Mutating a minibinder against a PadR regulator

The target was the N-terminal domain-containing PadR transcription regulator from Lactobacillales, a member of a family of winged-helix DNA-binding proteins. The site lay across two of its helices and the neighbouring strands and loops, a surface rich in tyrosine and glycine.

Target sequence: MNNSQLLKGTLEGCVLAILNTKEVYGYELVYLLRQKGFNQVVGGTIYPLLQKLERQGCVTSIKRPSEDGPDRKYYTLTAKGQQQLAQFDKEWQTLTTIVADLLHTNQEEQE

Starting binder, 80 residues: SFKEMQKEQIELFIEDAKSKSPEETTEAFVAQLRFLKDEGGSGAPISEEEVERYSARARETGNVDEQLAFLRKLKARYDQ

Structure prediction before any mutation:
Amino acid sequence: MNNSQLLKGTLEGCVLAILNTKEVYGYELVYLLRQKGFNQVVGGTIYPLLQKLERQGCVTSIKRPSEDGPDRKYYTLTAKGQQQLAQFDKEWQTLTTIVADLLHTNQEEQE
Amino acid sequence: SFKEMQKEQIELFIEDAKSKSPEETTEAFVAQLRFLKDEGGSGAPISEEEVERYSARARETGNVDEQLAFLRKLKARYDQ
């Protein structure tokens, strides 16, 4: 997915969704997002977002030992972050329904 | 390894810069240096002074070639 205005607002919700399932460190988060198809995501894309979410109280971090290197900073979702994810989920369902309806109408007209 | 993961993050940045504007690259570069420093822990071969200095230069000049050249030098440090 290209770097676009559509990506900007959606990426925050996707980060919250990943963190709702497990603790991750920053490198892992980048790889999980890229595996899902966010091909333009690097650490520099995500790190400002993580810092913003942490400042807002939606995400917290904790240092843990790592088997293969120095202690790593793991990110996890707070109760406030869970509420923000739930709001994003609701807004996304509304938006995707609207967009899908409009795009489906266009596809039927082109057949 | 953690060392190889860090080098991969630099490689991903360099590849992705091909499809970014200079402004987007510069913003991401500044954040990438901080990401590598903070997430790299004791293994990060970049000092706090270097993060600040190269970040300030990137903001001032917007010179993508210079930014990528520094990242290649930084990547090489992991092999030392």

The binder approached with its first two helices. Helix 1 ran from the target's Tyr25 and Arg72, past Tyr27, Val30, Tyr31 and Arg34, to the loop bearing Gln40 and Val42. Helix 2 covered the target's Gly26, Gly43, Gly44 and Tyr47 and reached Tyr75 on a strand. Each variant carried one mutation and was compared with the parent, the best design up to that point. All structures and binding outcomes described here were computed, and none was measured.

1. M5E was predicted to improve binding. In helix 1 of the binder, Met5 had packed against the target's Tyr25 and Tyr27. Glu5 kept that packing and added a hydrogen bond to Tyr25 and a salt bridge to the target's Arg72. Glutamate has enough aliphatic length to lie against aromatic rings while presenting a carboxylate at its tip, which seemed to suit a pair of tyrosines with an arginine beside them. This variant became the parent.

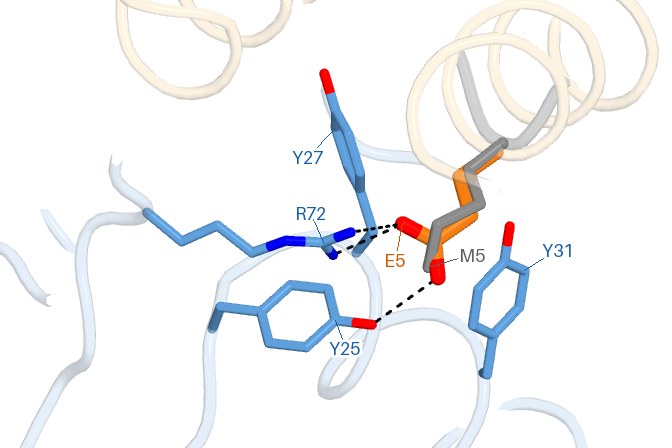
M5E beside the target's Tyr25, Tyr27, Tyr31 and Arg72, with the old side chain in gray, the new one in orange and target residues in blue. Throughout, dashed lines are the polar contacts of just the one model drawn; the text goes by what most predictions agree on, which may be fewer bonds.

2. E39V in the binder was expected to lower affinity for the target sharply. From helix 2, Glu39 had hydrogen-bonded to the backbone of the target's Gly26 and to Tyr75, while packing against Tyr27 and Tyr75. Val39 did none of this and only grazed the target's Pro70. A short, nonpolar side chain presumably could neither reach those groups nor satisfy them, and the parent kept its glutamate.

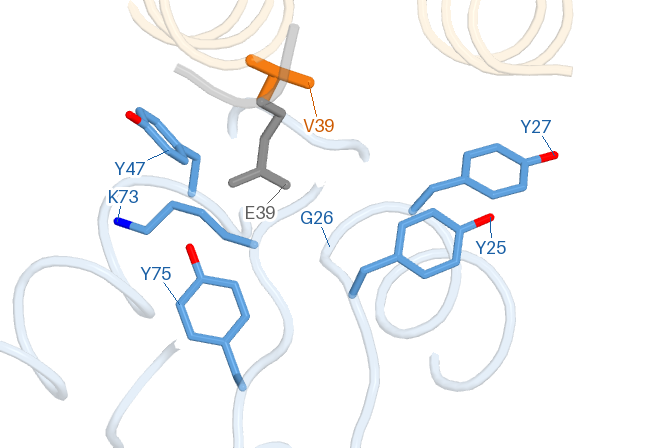
E39V with the target's Gly26, Tyr27, Tyr47 and Tyr75.

3. Predicted binding after D16N was worse than that of the parent. Asp16, toward the end of the binder's first helix, had rested against the target's Gln40 and Val42. Asn16 stayed on Gln40 and gained a hydrogen bond to its backbone, but came away from Val42. An exposed hydrogen bond has to compete with water, and this one may not have made up for the lost packing or the lost charge. The mutation was dropped.

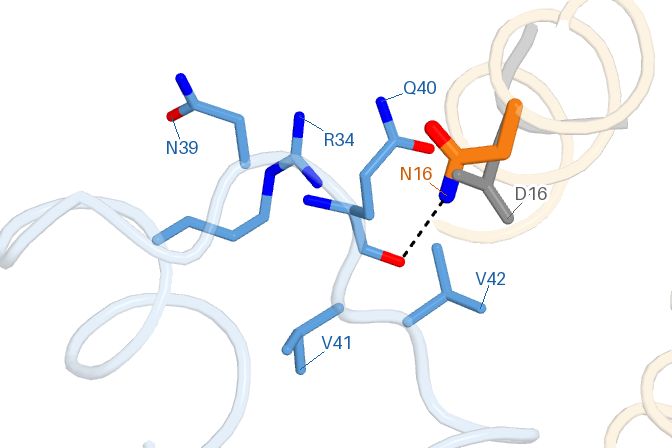
D16N near the target's Arg34, Gln40 and Val42.

4. F13Q was predicted to impair binding. The binder's Phe13, in the middle of helix 1, had laid its ring against the target's Val42. Gln13 exchanged that contact for a hydrogen bond to the backbone of the target's Gly44, and the binder's Gln32 lost its own bond to the Gly43 backbone. The likely cost was the removal of hydrophobic cover from the valine. Phe13 stayed.

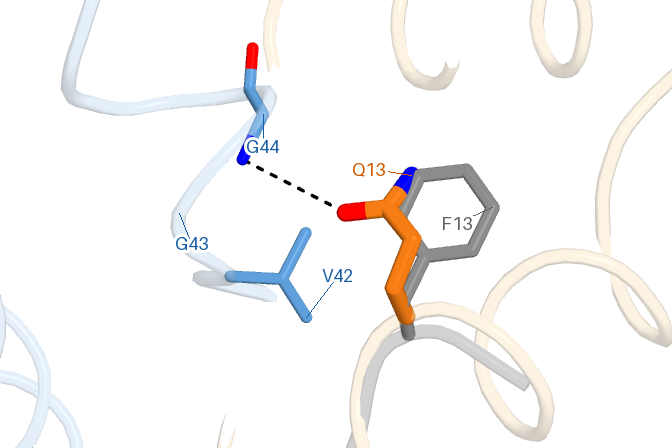
F13Q with the target's Val42, Gly43 and Gly44.

5. L12M in the binder was expected to leave affinity for the target about where it was. Leu12 in helix 1 had packed against the target's Arg34, and Met12 did the same, so either hydrophobic side chain appeared adequate. Nearby, the binder's Glu8 took over from Gln6 in hydrogen-bonding to and packing on the target's Tyr27, with no evident net effect. With nothing gained, the parent was retained.

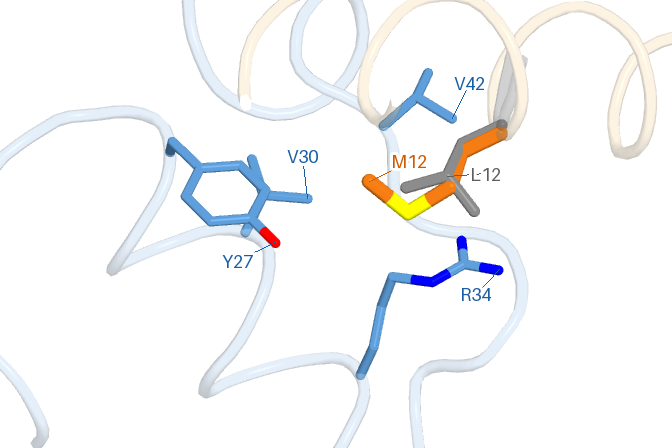
L12M among the target's Tyr27, Val30, Arg34 and Val42.

6. Modelled binding after S19T was on par with that of the parent. Ser19, at the end of the binder's helix 1, had only brushed the target's Gln40, whereas Thr19 formed a hydrogen bond with it. The bond lay at the rim of the interface, where water could probably serve either partner just as well. The threonine was not carried forward.

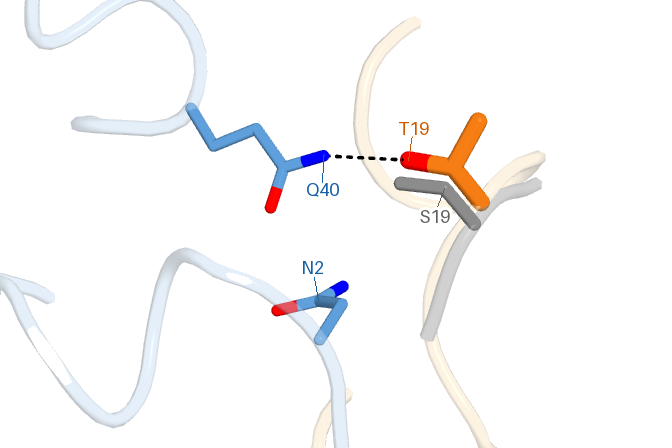
S19T with the target's Asn2 and Gln40.

7. E39N was predicted to impair binding severely. The binder's Asn39 lost the glutamate's hydrogen bonds to the target's Gly26 backbone and Tyr75, along with the packing on Tyr27 and Tyr75, and made only glancing contact with Tyr47 and Pro70. Asparagine is polar, but it is uncharged and a methylene shorter than glutamate. Taken with the valine variant, this suggested that the position needed reach, charge or both, and that polarity alone was insufficient. Glu39 remained.

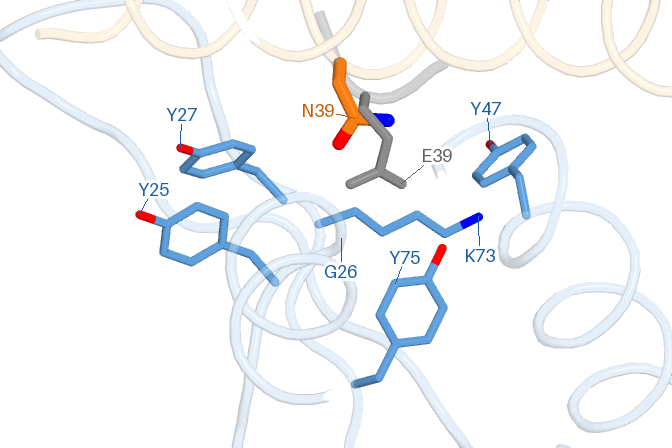
E39N with the target's Gly26, Tyr27, Tyr47 and Tyr75.

8. Q9M in the binder was expected to leave affinity for the target essentially intact. Gln9 in helix 1 had packed against the target's Tyr27 and Val30 and hydrogen-bonded to Tyr31. Met9 preserved the packing and gave up the bond. Either the bond was worth little or the more hydrophobic side chain compensated for it; in both cases, a long side chain lying across this patch seemed to be enough. The parent was unchanged.

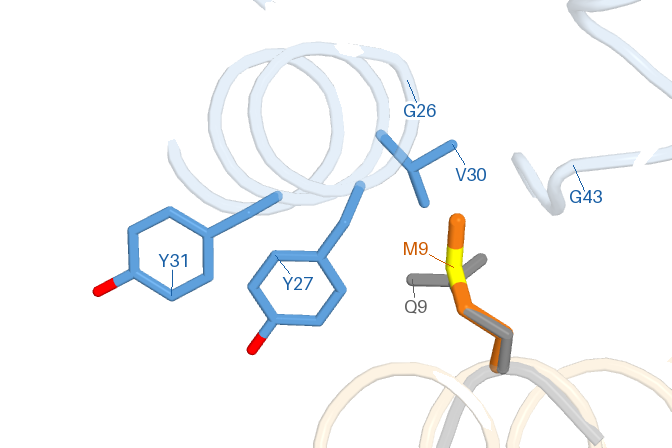
Q9M against the target's Tyr27, Val30 and Tyr31.

9. Predicted binding after E5K was far worse than that of the parent. The binder's Lys5 still packed against the target's Tyr27, but all contact with Tyr25 and the salt bridge to Arg72 were gone. Across the interface, the binder's Glu39 also lost its hold on the target's Tyr75. Reversing the charge beside an arginine plausibly turned attraction into repulsion, although the missing glutamate contacts might have accounted for much of the loss by themselves. Glu5 was kept.

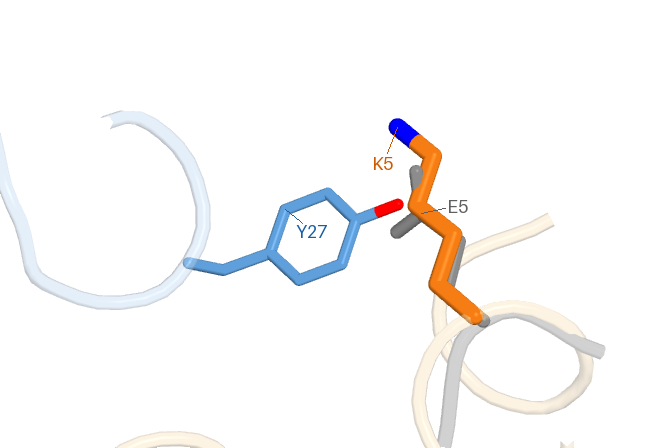
E5K beside the target's Tyr27, with the old binder superimposed on the new pose.

10. F13V was predicted to weaken binding greatly. The binder's Val13 still touched the target's Val42, as the phenylalanine had, and Leu12 now touched it too. However, the binder's Asp16 came off Val42, Glu5 stopped packing on the target's Tyr25, and Gln32 lost its bond to the Gly43 backbone, as it had with F13Q. The large ring may therefore have helped to seat both helices, something neither replacement managed. The contacts did not clearly explain why valine fared worse than glutamine. The variant was set aside.

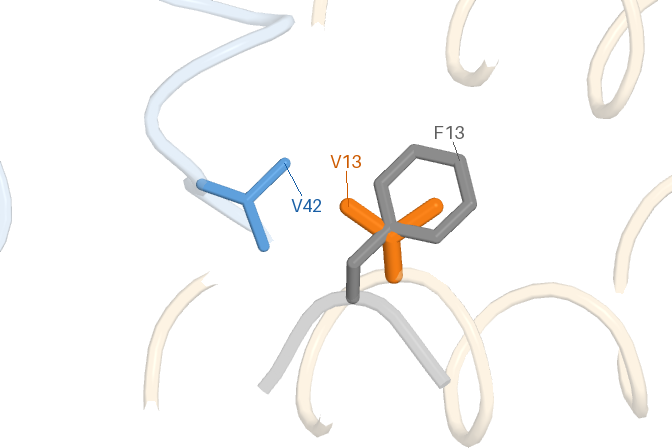
F13V next to the target's Val42.

11. D38F in the binder was expected to lower affinity for the target. Asp38 in helix 2 had packed against the target's Tyr47 and hydrogen-bonded to it. Phe38 lost the bond but spread over the target's Tyr47, Lys73 and Tyr75, while the neighbouring Glu39 of the binder ceased to pack on Tyr75. The ring may have intruded on the space that the glutamate used, so that a broader contact at one position came at the expense of the next. It was not adopted.

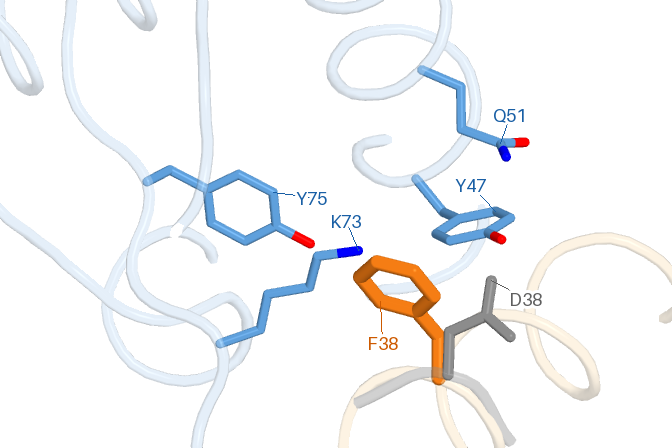
D38F with the target's Tyr47, Gln51, Lys73 and Tyr75.

12. Computed binding after E5A fell far below that of the parent. The binder's Ala5 retained contact with the target's Tyr27 but could reach neither Tyr25 nor Arg72. Since alanine carries no charge, a large loss evidently did not require repulsion. Methionine, lysine and alanine had all fared worse than glutamate, which pointed to the value of engaging Tyr25 and Arg72 together. The parent stood.

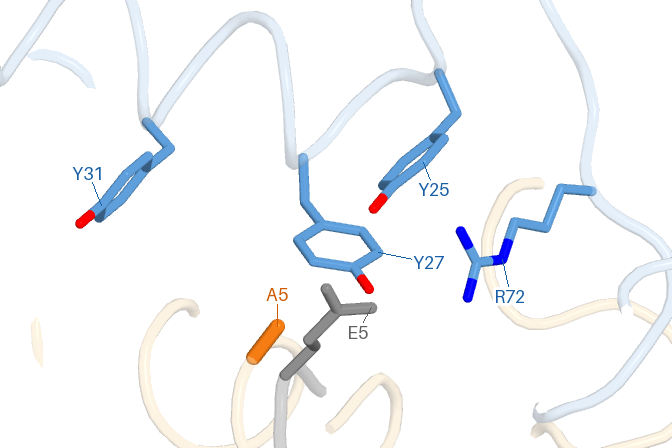
E5A with the target's Tyr25, Tyr27, Tyr31 and Arg72.

13. F35I was predicted to impair binding to a large degree. Phe35, on the binder's helix 2, had sat centrally against the target's Gly26, Tyr27, Gly43 and Tyr47. Ile35 kept all of these except Gly26, but the binder's Gln32 lost its bond to the Gly43 backbone and the binder's Arg34 came off Tyr47. Glycines leave backbone exposed for a flat ring to lie on, and a branched aliphatic side chain probably fitted that surface poorly despite being hydrophobic. Phe35 was retained.

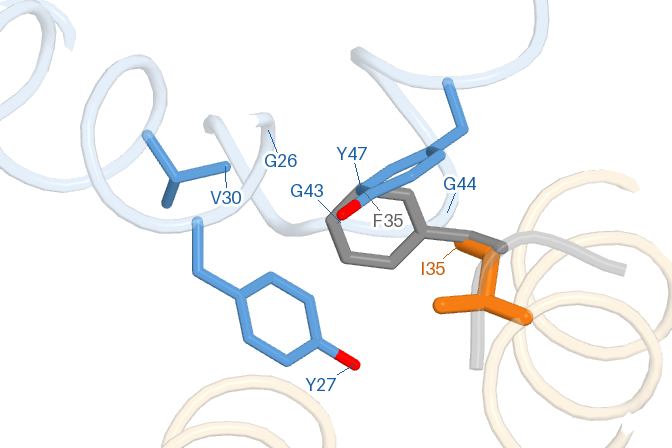
F35I among the target's Gly26, Tyr27, Gly43 and Tyr47.

14. F35T in the binder was expected to reduce affinity for the target drastically. Of the phenylalanine's partners on the target, Thr35 reached only Tyr47, and the binder's Glu39 lost its hydrogen bond to the Gly26 backbone. Both replacements at this position had thus left Gly26 and disturbed a neighbouring hydrogen bond, consistent with the ring filling the centre of the site and steadying the residues around it. This variant was also discarded.

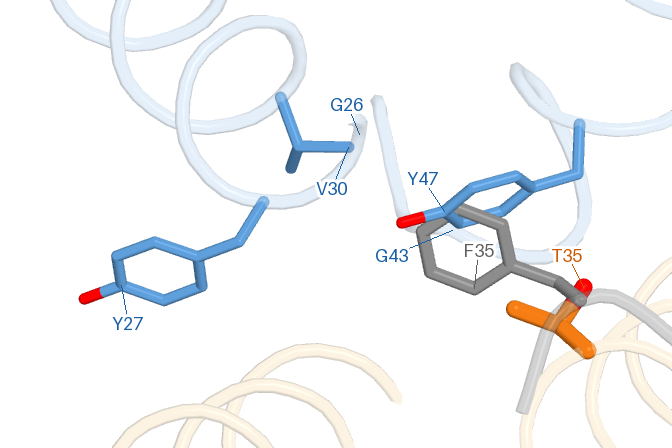
F35T among the target's Gly26, Tyr27, Gly43 and Tyr47.

15. Predicted binding after D38S was comparable to that of the parent. The binder's Ser38 stayed against the target's Tyr47 without the aspartate's hydrogen bond. That bond and the negative charge therefore appeared dispensable, which made bulk the more likely explanation for the earlier result with phenylalanine. Serine offered no advantage, and Asp38 remained.

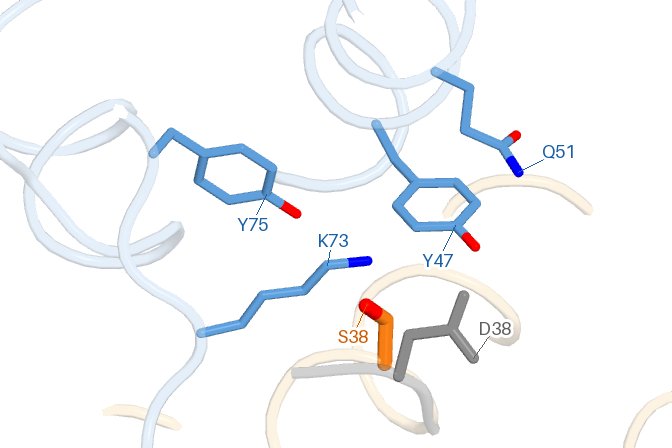
D38S with the target's Tyr47, Gln51, Lys73 and Tyr75.

16. D16Y was predicted to improve binding. Where the binder's Asp16 had rested on the target's Gln40 and Val42, Tyr16 left Gln40, stayed on Val42 and extended to Thr45. Its ring presumably enlarged the hydrophobic cover that the binder's Phe13, a helical turn away, already gave the valine. This agreed with D16N, which had kept Gln40, lost Val42 and fared worse. The variant became the new parent, carrying both M5E and D16Y.

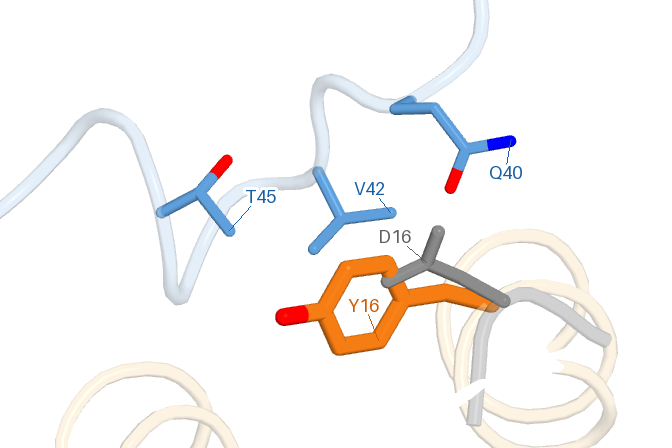
D16Y with the target's Gln40, Val42 and Thr45.

17. R34P in the binder was expected to lower affinity for the target substantially. The binder's Arg34 had packed against the target's Tyr47, whereas Pro34 made no consistent contact and the binder shifted on the target. Even helix 1 was affected, losing hydrogen bonds from Glu5 and Glu8 to the target's Tyr31 and from Gln6 to Tyr27. Proline lacks the amide hydrogen needed within a helix, so it probably distorted helix 2 just ahead of Phe35. The result may therefore have said more about the backbone than about the arginine, and the parent was kept.

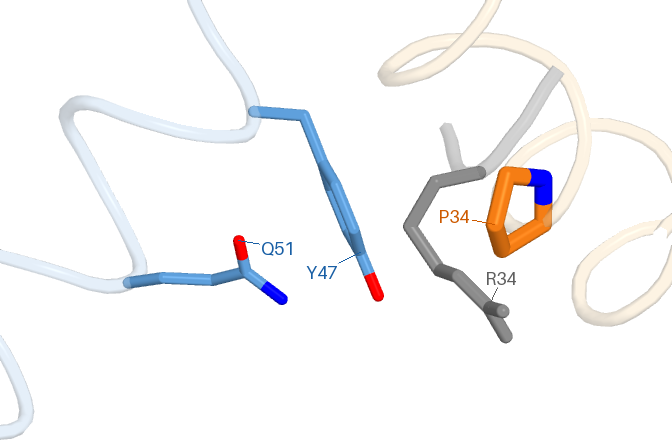
R34P near the target's Tyr47 and Gln51.

The best design overall was the variant from paragraph 16, which differed from the start by M5E and D16Y. It was predicted to bind far better than the starting design, and its interface was modelled with confidence.

Final binder: SFKEEQKEQIELFIEYAKSKSPEETTEAFVAQLRFLKDEGGSGAPISEEEVERYSARARETGNVDEQLAFLRKLKARYDQ

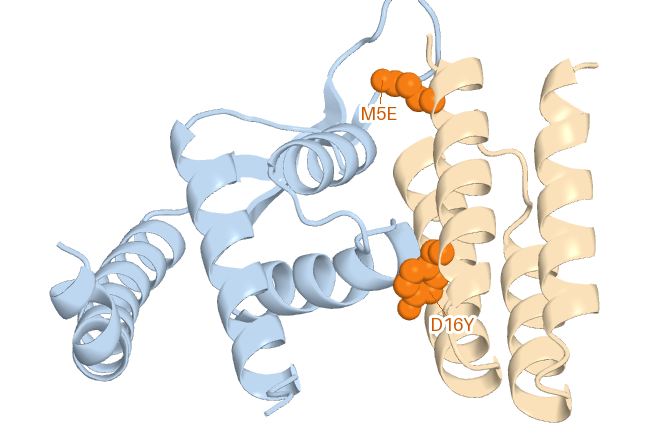
The whole final complex, with the target in pale blue, the binder in pale orange and the side chains changed by M5E and D16Y as orange spheres.

For this target, the predictions favored aromatic packing with a well-placed glutamate on each helix. On the binder's helix 1, they favored Glu5 against the target's Tyr25, Tyr27 and Arg72, and the rings of Phe13 and Tyr16 over Val42, with the tyrosine reaching Thr45. On helix 2, they favored Phe35 on the surface formed by the target's Gly26, Tyr27, Gly43 and Tyr47, and Glu39 bridging the Gly26 backbone and Tyr75. Binder positions 9, 12 and 19 accepted replacements of similar size, and position 38 accepted a smaller polar residue.

The predictions argued against shortening either glutamate or changing its charge, replacing either phenylalanine with a smaller side chain, putting a bulky ring at binder position 38, or placing proline within helix 2. New hydrogen bonds to the target's Gln40 brought no predicted benefit, and those gained at the cost of packing on Val42 came with weaker predicted binding.